A protein surface built from β-strands and their connecting loops poses a mixed chemical problem. Nonpolar side chains, which gain from being shielded from water, lie beside amides, lysines and backbone groups, which need partners if they are buried. Our example is such a site on an acyltransferase from a Saprospiraceae bacterium, and the binder is a nanobody.

Target: MVYSQGQLEIGRNFFANRFASIVAHERISIGDNVSIGQFTTVLDHDHAVQKRENSDDIYLEGYHTAPVEIGDNVWIGNHCMVVRGVRIGNNVVVGAHTLVHKDVPDNCLIMGVPYKIIKKI

Starting nanobody: QVQLQESGGGLVQAGGSLRLSCAASGYTSGIAFMGWYRQAPGKEREFVAAILRGDFTLYADSVKGRFTISRDNAKNTVYLQMNSLKPEDTAVYYCAADLGDDFEEEYWGQGTQVTVSS

Predicted complex (target, then binder):
């Protein structure tokens, strides 16, 4: 699924497998030669958590957004999450089941929750 | 267990070509990442090229446009076609494979020497 109320830019030779989700409320930019696996989600937002006056009840209204950037030659495996505000560099491999919670430098393989750099490529 | 066997190295003049082969045996159905690294004397091992599930390919900047990685799934073999070779391509070339979609297990070949004379 691809949904955008913000700006979504995607370069050449892009592939997203079944059940991948790219949801832009502000801006998501994706470079050339990017592949995204099944059930992987790329979001530039979170729901803003609100609290009712004089109550411990909470509710969701609005969004906190921060742009997501994905560079060129990036392979993202199945069941990954790329959170708002993350910049992924060029020539990056993201192993399955990875939480991409902060910026990823060029030329590496990452995996884990939260991600760690496993090796340079 | 996966075993990797490289072949195709040798001596070639600058501007020439070589094709390296890496044959995989054992539990090859689990391979998610297969490719090539190289190590020159006195230098750290560096990434050259790889092919992932879905035939997604990656290349080091220093070899883009000159080297091409490909795969023959029937033979469980990955090839590195090296064109326009330069003396700085001189190195031992190692085949590597990572098993699992999270790349949890890593296997290496013994290496094959490539020497490019000026």

Every structure here is a prediction, and every verdict on binding is calculated from those models rather than measured. Residues are numbered sequentially along each chain, without an antibody numbering scheme.

At the start, the nanobody's CDR2 lays Leu52, Phe56 and Leu58 against the target, CDR3 contributes Asp98, Asp101 and Phe103, and framework Phe47 rests on target Ile121. Each round mutates the best design so far, called the template, and is compared with it.

Round 1 combines F33L in CDR1 with F56P in CDR2, and the calculation strongly disfavors the pair. In the template, Phe33 only grazes target Lys119, whereas Phe56 spreads across target Asn33, Val34, Ser35 and Asn73 through Trp75. The variant has no reliable docked arrangement. Proline probably cannot cover so broad a patch, although either mutation could be responsible.

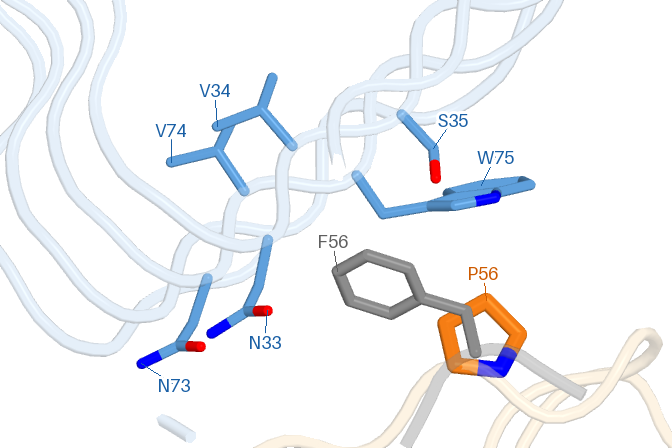
F56P beside target Asn33 through Ser35 and Asn73 through Trp75, with the old side chain gray, the new one orange and target residues blue. The close-ups each come from a single predicted structure, whose polar contacts are dashed; the discussion ignores those that don't recur across predictions.

Round 2, L52W in CDR2 with D101L in CDR3, scores far below the template. Leu52 normally sits against target Trp75 and Val93, and Asp101 makes a backbone hydrogen bond with target Ala96. The model cannot place the variant with confidence. Tryptophan may crowd the leucine's space, or losing aspartate may reshape CDR3.

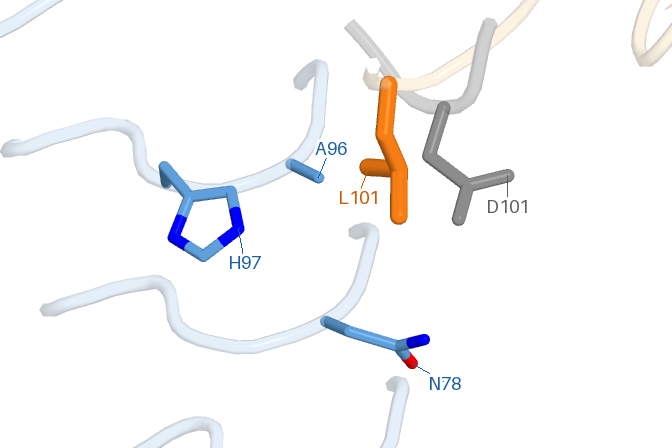
D101L near target Asn78, Ala96 and His97, with the designs superimposed.

Round 3 makes L99D, G100L and F103P in CDR3, and predicted affinity increases greatly. Phe103 had covered target Trp75, Val93, Gly95 and Leu109. Now Leu100, replacing a glycine with no lasting contact, covers Trp75, Val93 and Leu109 and takes over Asp101's backbone bond to Ala96. Pro103 meets target Met111 and Ile118, while Asp99 brushes Met111, which Leu99 did not steadily reach.

Elsewhere, framework Tyr37 gains a hydrogen bond to the backbone of target Lys120, and Phe56 loses target Val34. The loop appears to redistribute its work over more nonpolar surface, though no single mutation can take the credit. All three enter the template.

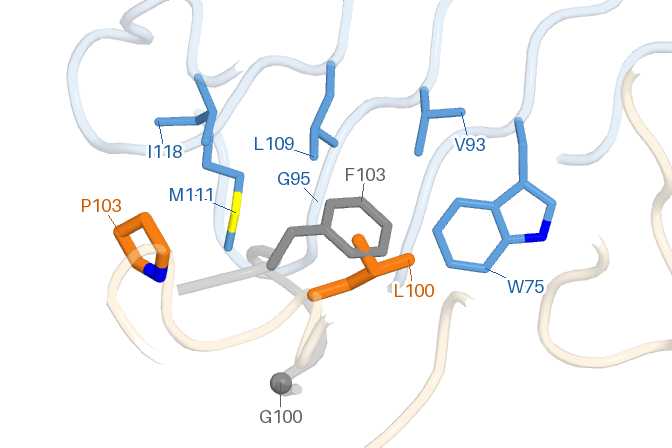
F103P and G100L superimposed on the old side chains, among target Trp75, Val93, Gly95, Leu109, Met111 and Ile118.

In round 4, F33I alone is predicted to bind much more weakly. Phe33 by now leans on target Ile121, and with isoleucine no dependable complex emerges. Both side chains are hydrophobic, so the ring's shape and reach probably matter.

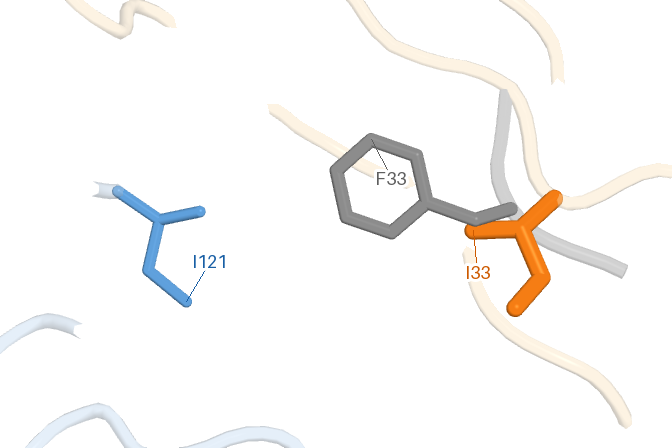
F33I beside target Ile121, with the designs superimposed.

Round 5 pairs I31Y in CDR1 with D98F in CDR3 and is favored by the calculation. Ile31 had no persistent partner, but Tyr31 lies against target Trp75, Gly77, Asn78 and Ala96, hydrogen bonding to Asn78, including its backbone. Tyrosine suits such a mixed spot because it offers both a ring and a hydroxyl. Phe98 trades the salt bridge to target Lys119 for packing against that residue, whose side chain is largely hydrocarbon. Both mutations are carried forward.

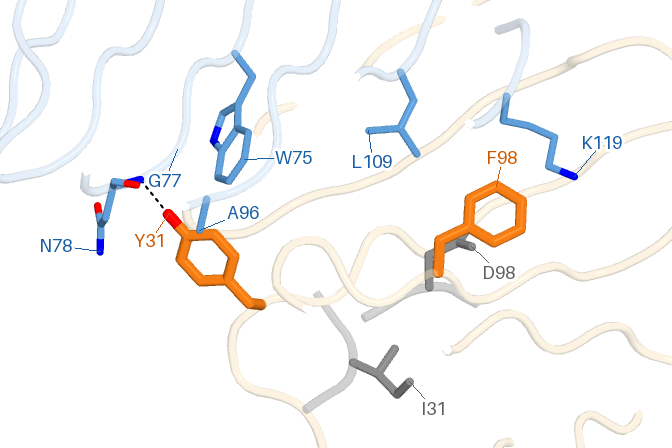
I31Y and D98F superimposed on the old side chains, near target Trp75, Gly77, Asn78, Ala96, Leu109 and Lys119.

Round 6 applies the reversions Y31I and L100G, and predicted affinity decreases sharply. They remove the tyrosine that bonds to target Asn78 and the leucine that covers target Trp75, Val93 and Leu109. No convincing binding mode remains, plausibly because both loops lose their hold around Trp75.

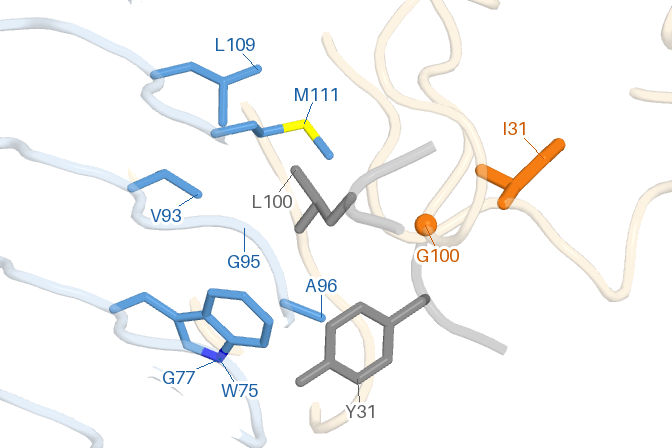
Y31I and L100G near target Trp75, Gly77, Val93, Ala96 and Leu109, with the designs superimposed.

P103W, in round 7, scores well below the template. Pro103 rests on target Met111, while the tryptophan variant cannot be positioned reliably. The starting design accommodated an aromatic ring here, but with Leu100 now occupying that ring's former patch, there may be no room for one.

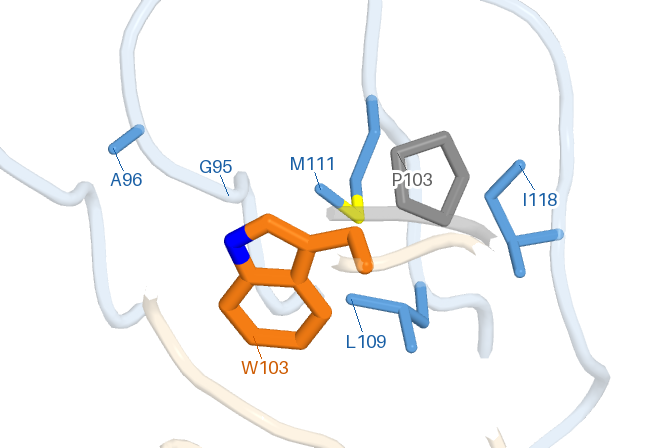
P103W near target Leu109, Met111 and Ile118, with the designs superimposed.

Round 8 brings together L52W, F56Q and F98W, a set the calculation heavily disfavors. It enlarges the side chains facing target Trp75 and Val93 (Leu52) and target Lys119 (Phe98), and puts a flexible amide where Phe56 spans the patch from target Asn33 to Trp75. The docking becomes uncertain. Crowding and lost aromatic packing are both plausible causes.

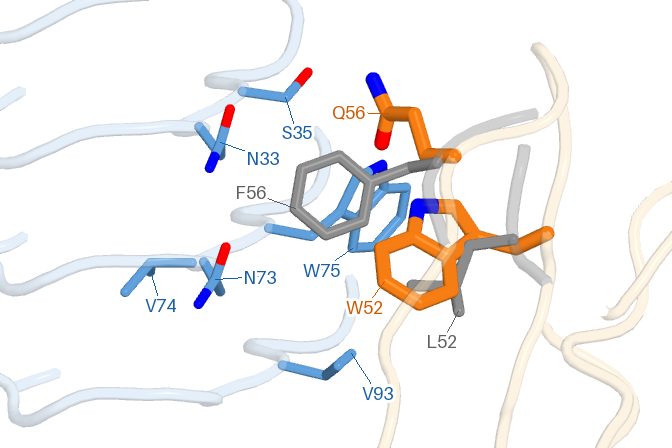
F56Q and L52W near target Asn33, Ser35, Asn73, Trp75 and Val93, with the designs superimposed.

With Y31Q in round 9, the nanobody is predicted to bind far more weakly. Gln31 keeps none of the tyrosine's steady contacts with target Trp75, Gly77, Asn78 and Ala96. Glutamine can form hydrogen bonds, so polarity alone seems insufficient. This single mutation shows that Tyr31 matters to the prediction in its own right.

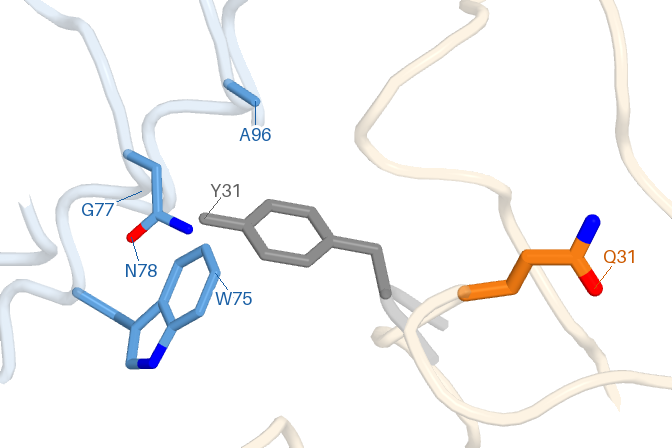
Y31Q beside target Trp75, Gly77, Asn78 and Ala96.

Round 10 tries Y31V with P103I, and predicted affinity falls steeply. Val31 does not hold the tyrosine's site around target Asn78, and Ile103 lets go of target Met111. Phe33 also loses target Ile121, and Tyr37 its bond to target Lys120. The loosening thus extends beyond the mutated positions, though we cannot apportion it between them.

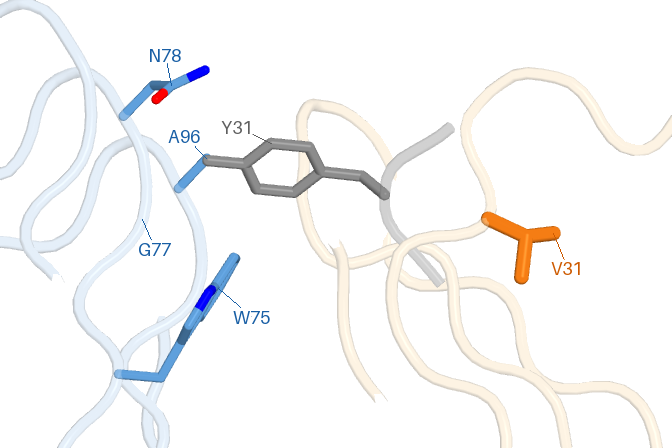
Y31V beside target Trp75, Gly77, Asn78 and Ala96.

In round 11, L100Y is strongly disfavored by the calculation. Leu100 combines packing on target Trp75, Val93 and Leu109 with the backbone bond to target Ala96, whereas the tyrosine variant has no trustworthy placement. A longer, rigid ring may keep the two backbones from approaching closely.

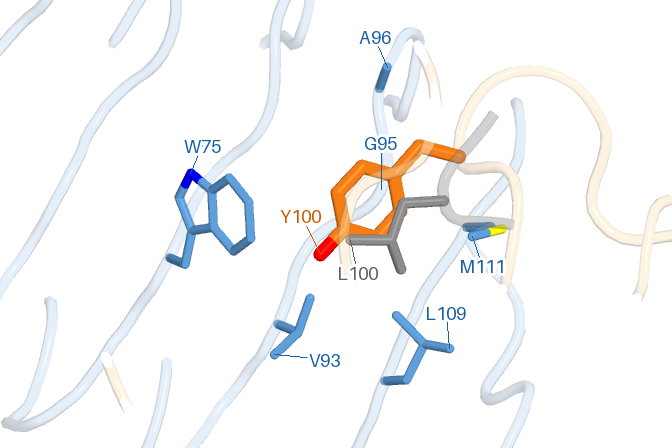
L100Y among target Trp75, Val93, Gly95, Ala96, Leu109 and Met111.

Round 12 introduces D101G, which scores far below the template. Asp101 makes only glancing contact with target Ala96, His97 and Met111, and Gly101 still skims Met111. These contacts do not explain so large a drop. One possibility is that glycine makes the loop beside Leu100 too flexible.

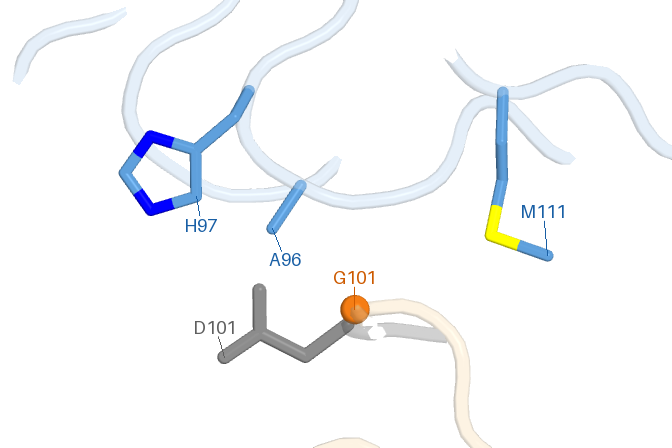
D101G near target Ala96, His97 and Met111.

For round 13, R53P in CDR2 is predicted to bind more tightly. Arg53 hardly reaches target Trp75 and Asn78, but Pro53 packs against Trp75 and hydrogen bonds to it through the backbone. Proline has no amide hydrogen, so its carbonyl must be the acceptor, and its ring may hold that group in position. The gain comes even though Tyr31 loses target Gly77 and its side-chain bond to Asn78, and Leu100 loses target Val93. Pro53 joins the template.

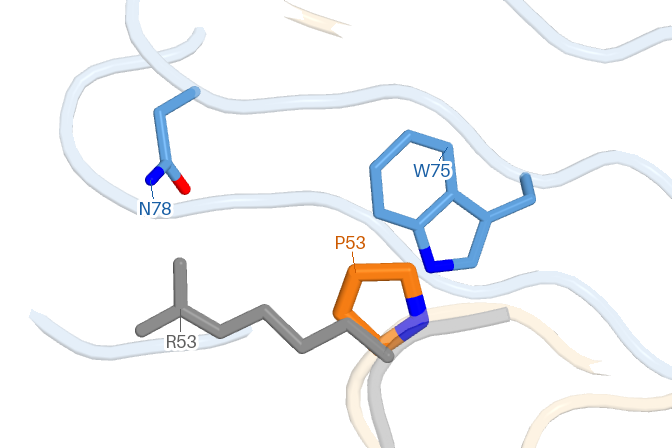
R53P beside target Trp75 and Asn78.

Round 14 combines F56Y, L100R and D102L, and predicted affinity decreases greatly. Phe56, on its patch from target Asn33 to Trp75, gains a hydroxyl. Leu100, against target Trp75 and Gly95, becomes charged, and Asp102, at the fringe of target Met111, becomes nonpolar. The model settles on no clear complex. Burying arginine is a likely cost, but the mutations are not separated.

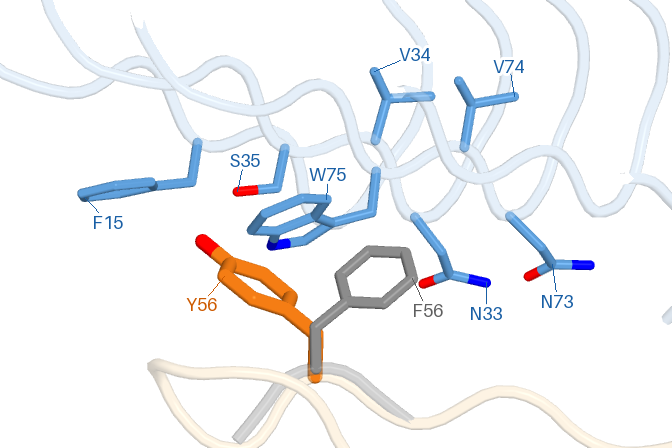
F56Y near target Phe15, Asn33 through Ser35 and Asn73 through Trp75, with the designs superimposed.

D99M, in round 15, scores about level with the template. Aspartate and methionine alike only brush target Met111, which suggests that this side chain contributes little to the interface. The template keeps Asp99.

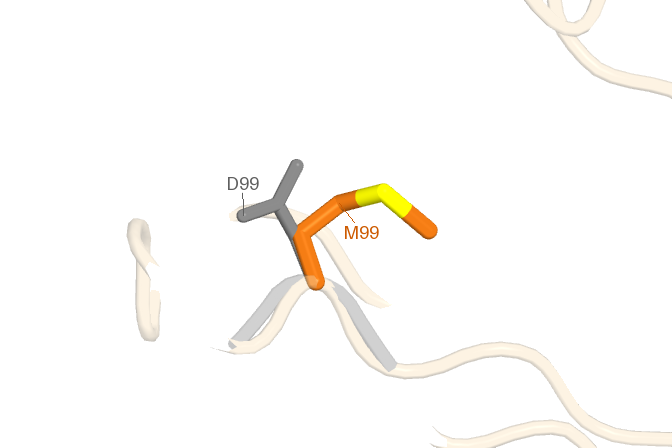
D99M, with no target residue close enough to be drawn.

Round 16 joins F33Y to L58F in CDR2, and the pair is predicted to bind much more weakly. In the template, Phe33 contacts target Val93 and Ile121, and Leu58 contacts target Asn73. The variant yields no credible docking. A hydroxyl in nonpolar surroundings or extra bulk at position 58 could account for this.

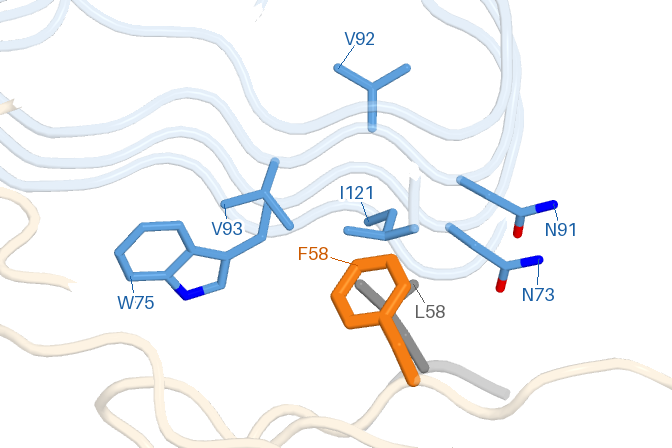
L58F near target Asn73, Trp75, Asn91, Val92, Val93 and Ile121.

The best design overall is the template from round 13. It carries I31Y, R53P, D98F, L99D, G100L and F103P, scores far above the starting nanobody and has a confidently predicted interface.

Final nanobody: QVQLQESGGGLVQAGGSLRLSCAASGYTSGYAFMGWYRQAPGKEREFVAAILPGDFTLYADSVKGRFTISRDNAKNTVYLQMNSLKPEDTAVYYCAAFDLDDPEEEYWGQGTQVTVSS

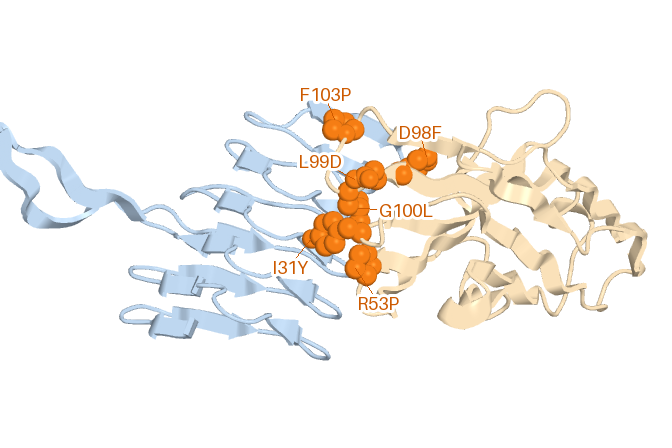
The final complex, with the target pale blue, the nanobody pale orange and side chains that differ from the start as orange spheres.

What, then, does this target want? The predictions favor surrounding its Trp75 with closely fitted side chains from all three CDRs: Tyr31, Leu52, Pro53, Phe56 and Leu100. Position 31 appears to need a ring that can also hydrogen bond at target Asn78, position 53 a proline, and position 100 a medium-sized aliphatic side chain that lets the backbone pair with target Ala96.

Toward the target's C-terminus, the favored design places Phe33 and Phe47 on Ile121, a compact Pro103 on Met111 and Ile118, and Phe98 on Leu109 and Lys119. The nanobody's Tyr37 and Glu106 add polar links, a hydrogen bond to the Lys120 backbone and a salt bridge to Lys119.

The calculations argue against losing the aromatic rings at nanobody positions 31 and 33, placing large rings at 100 or 103, and putting glycine at 101. Leu52, Phe56 and Leu58 are best retained, with the caveat that they were changed only in combinations. Position 99 accepts either aspartate or methionine. Throughout, the predictions favor fit over added bulk.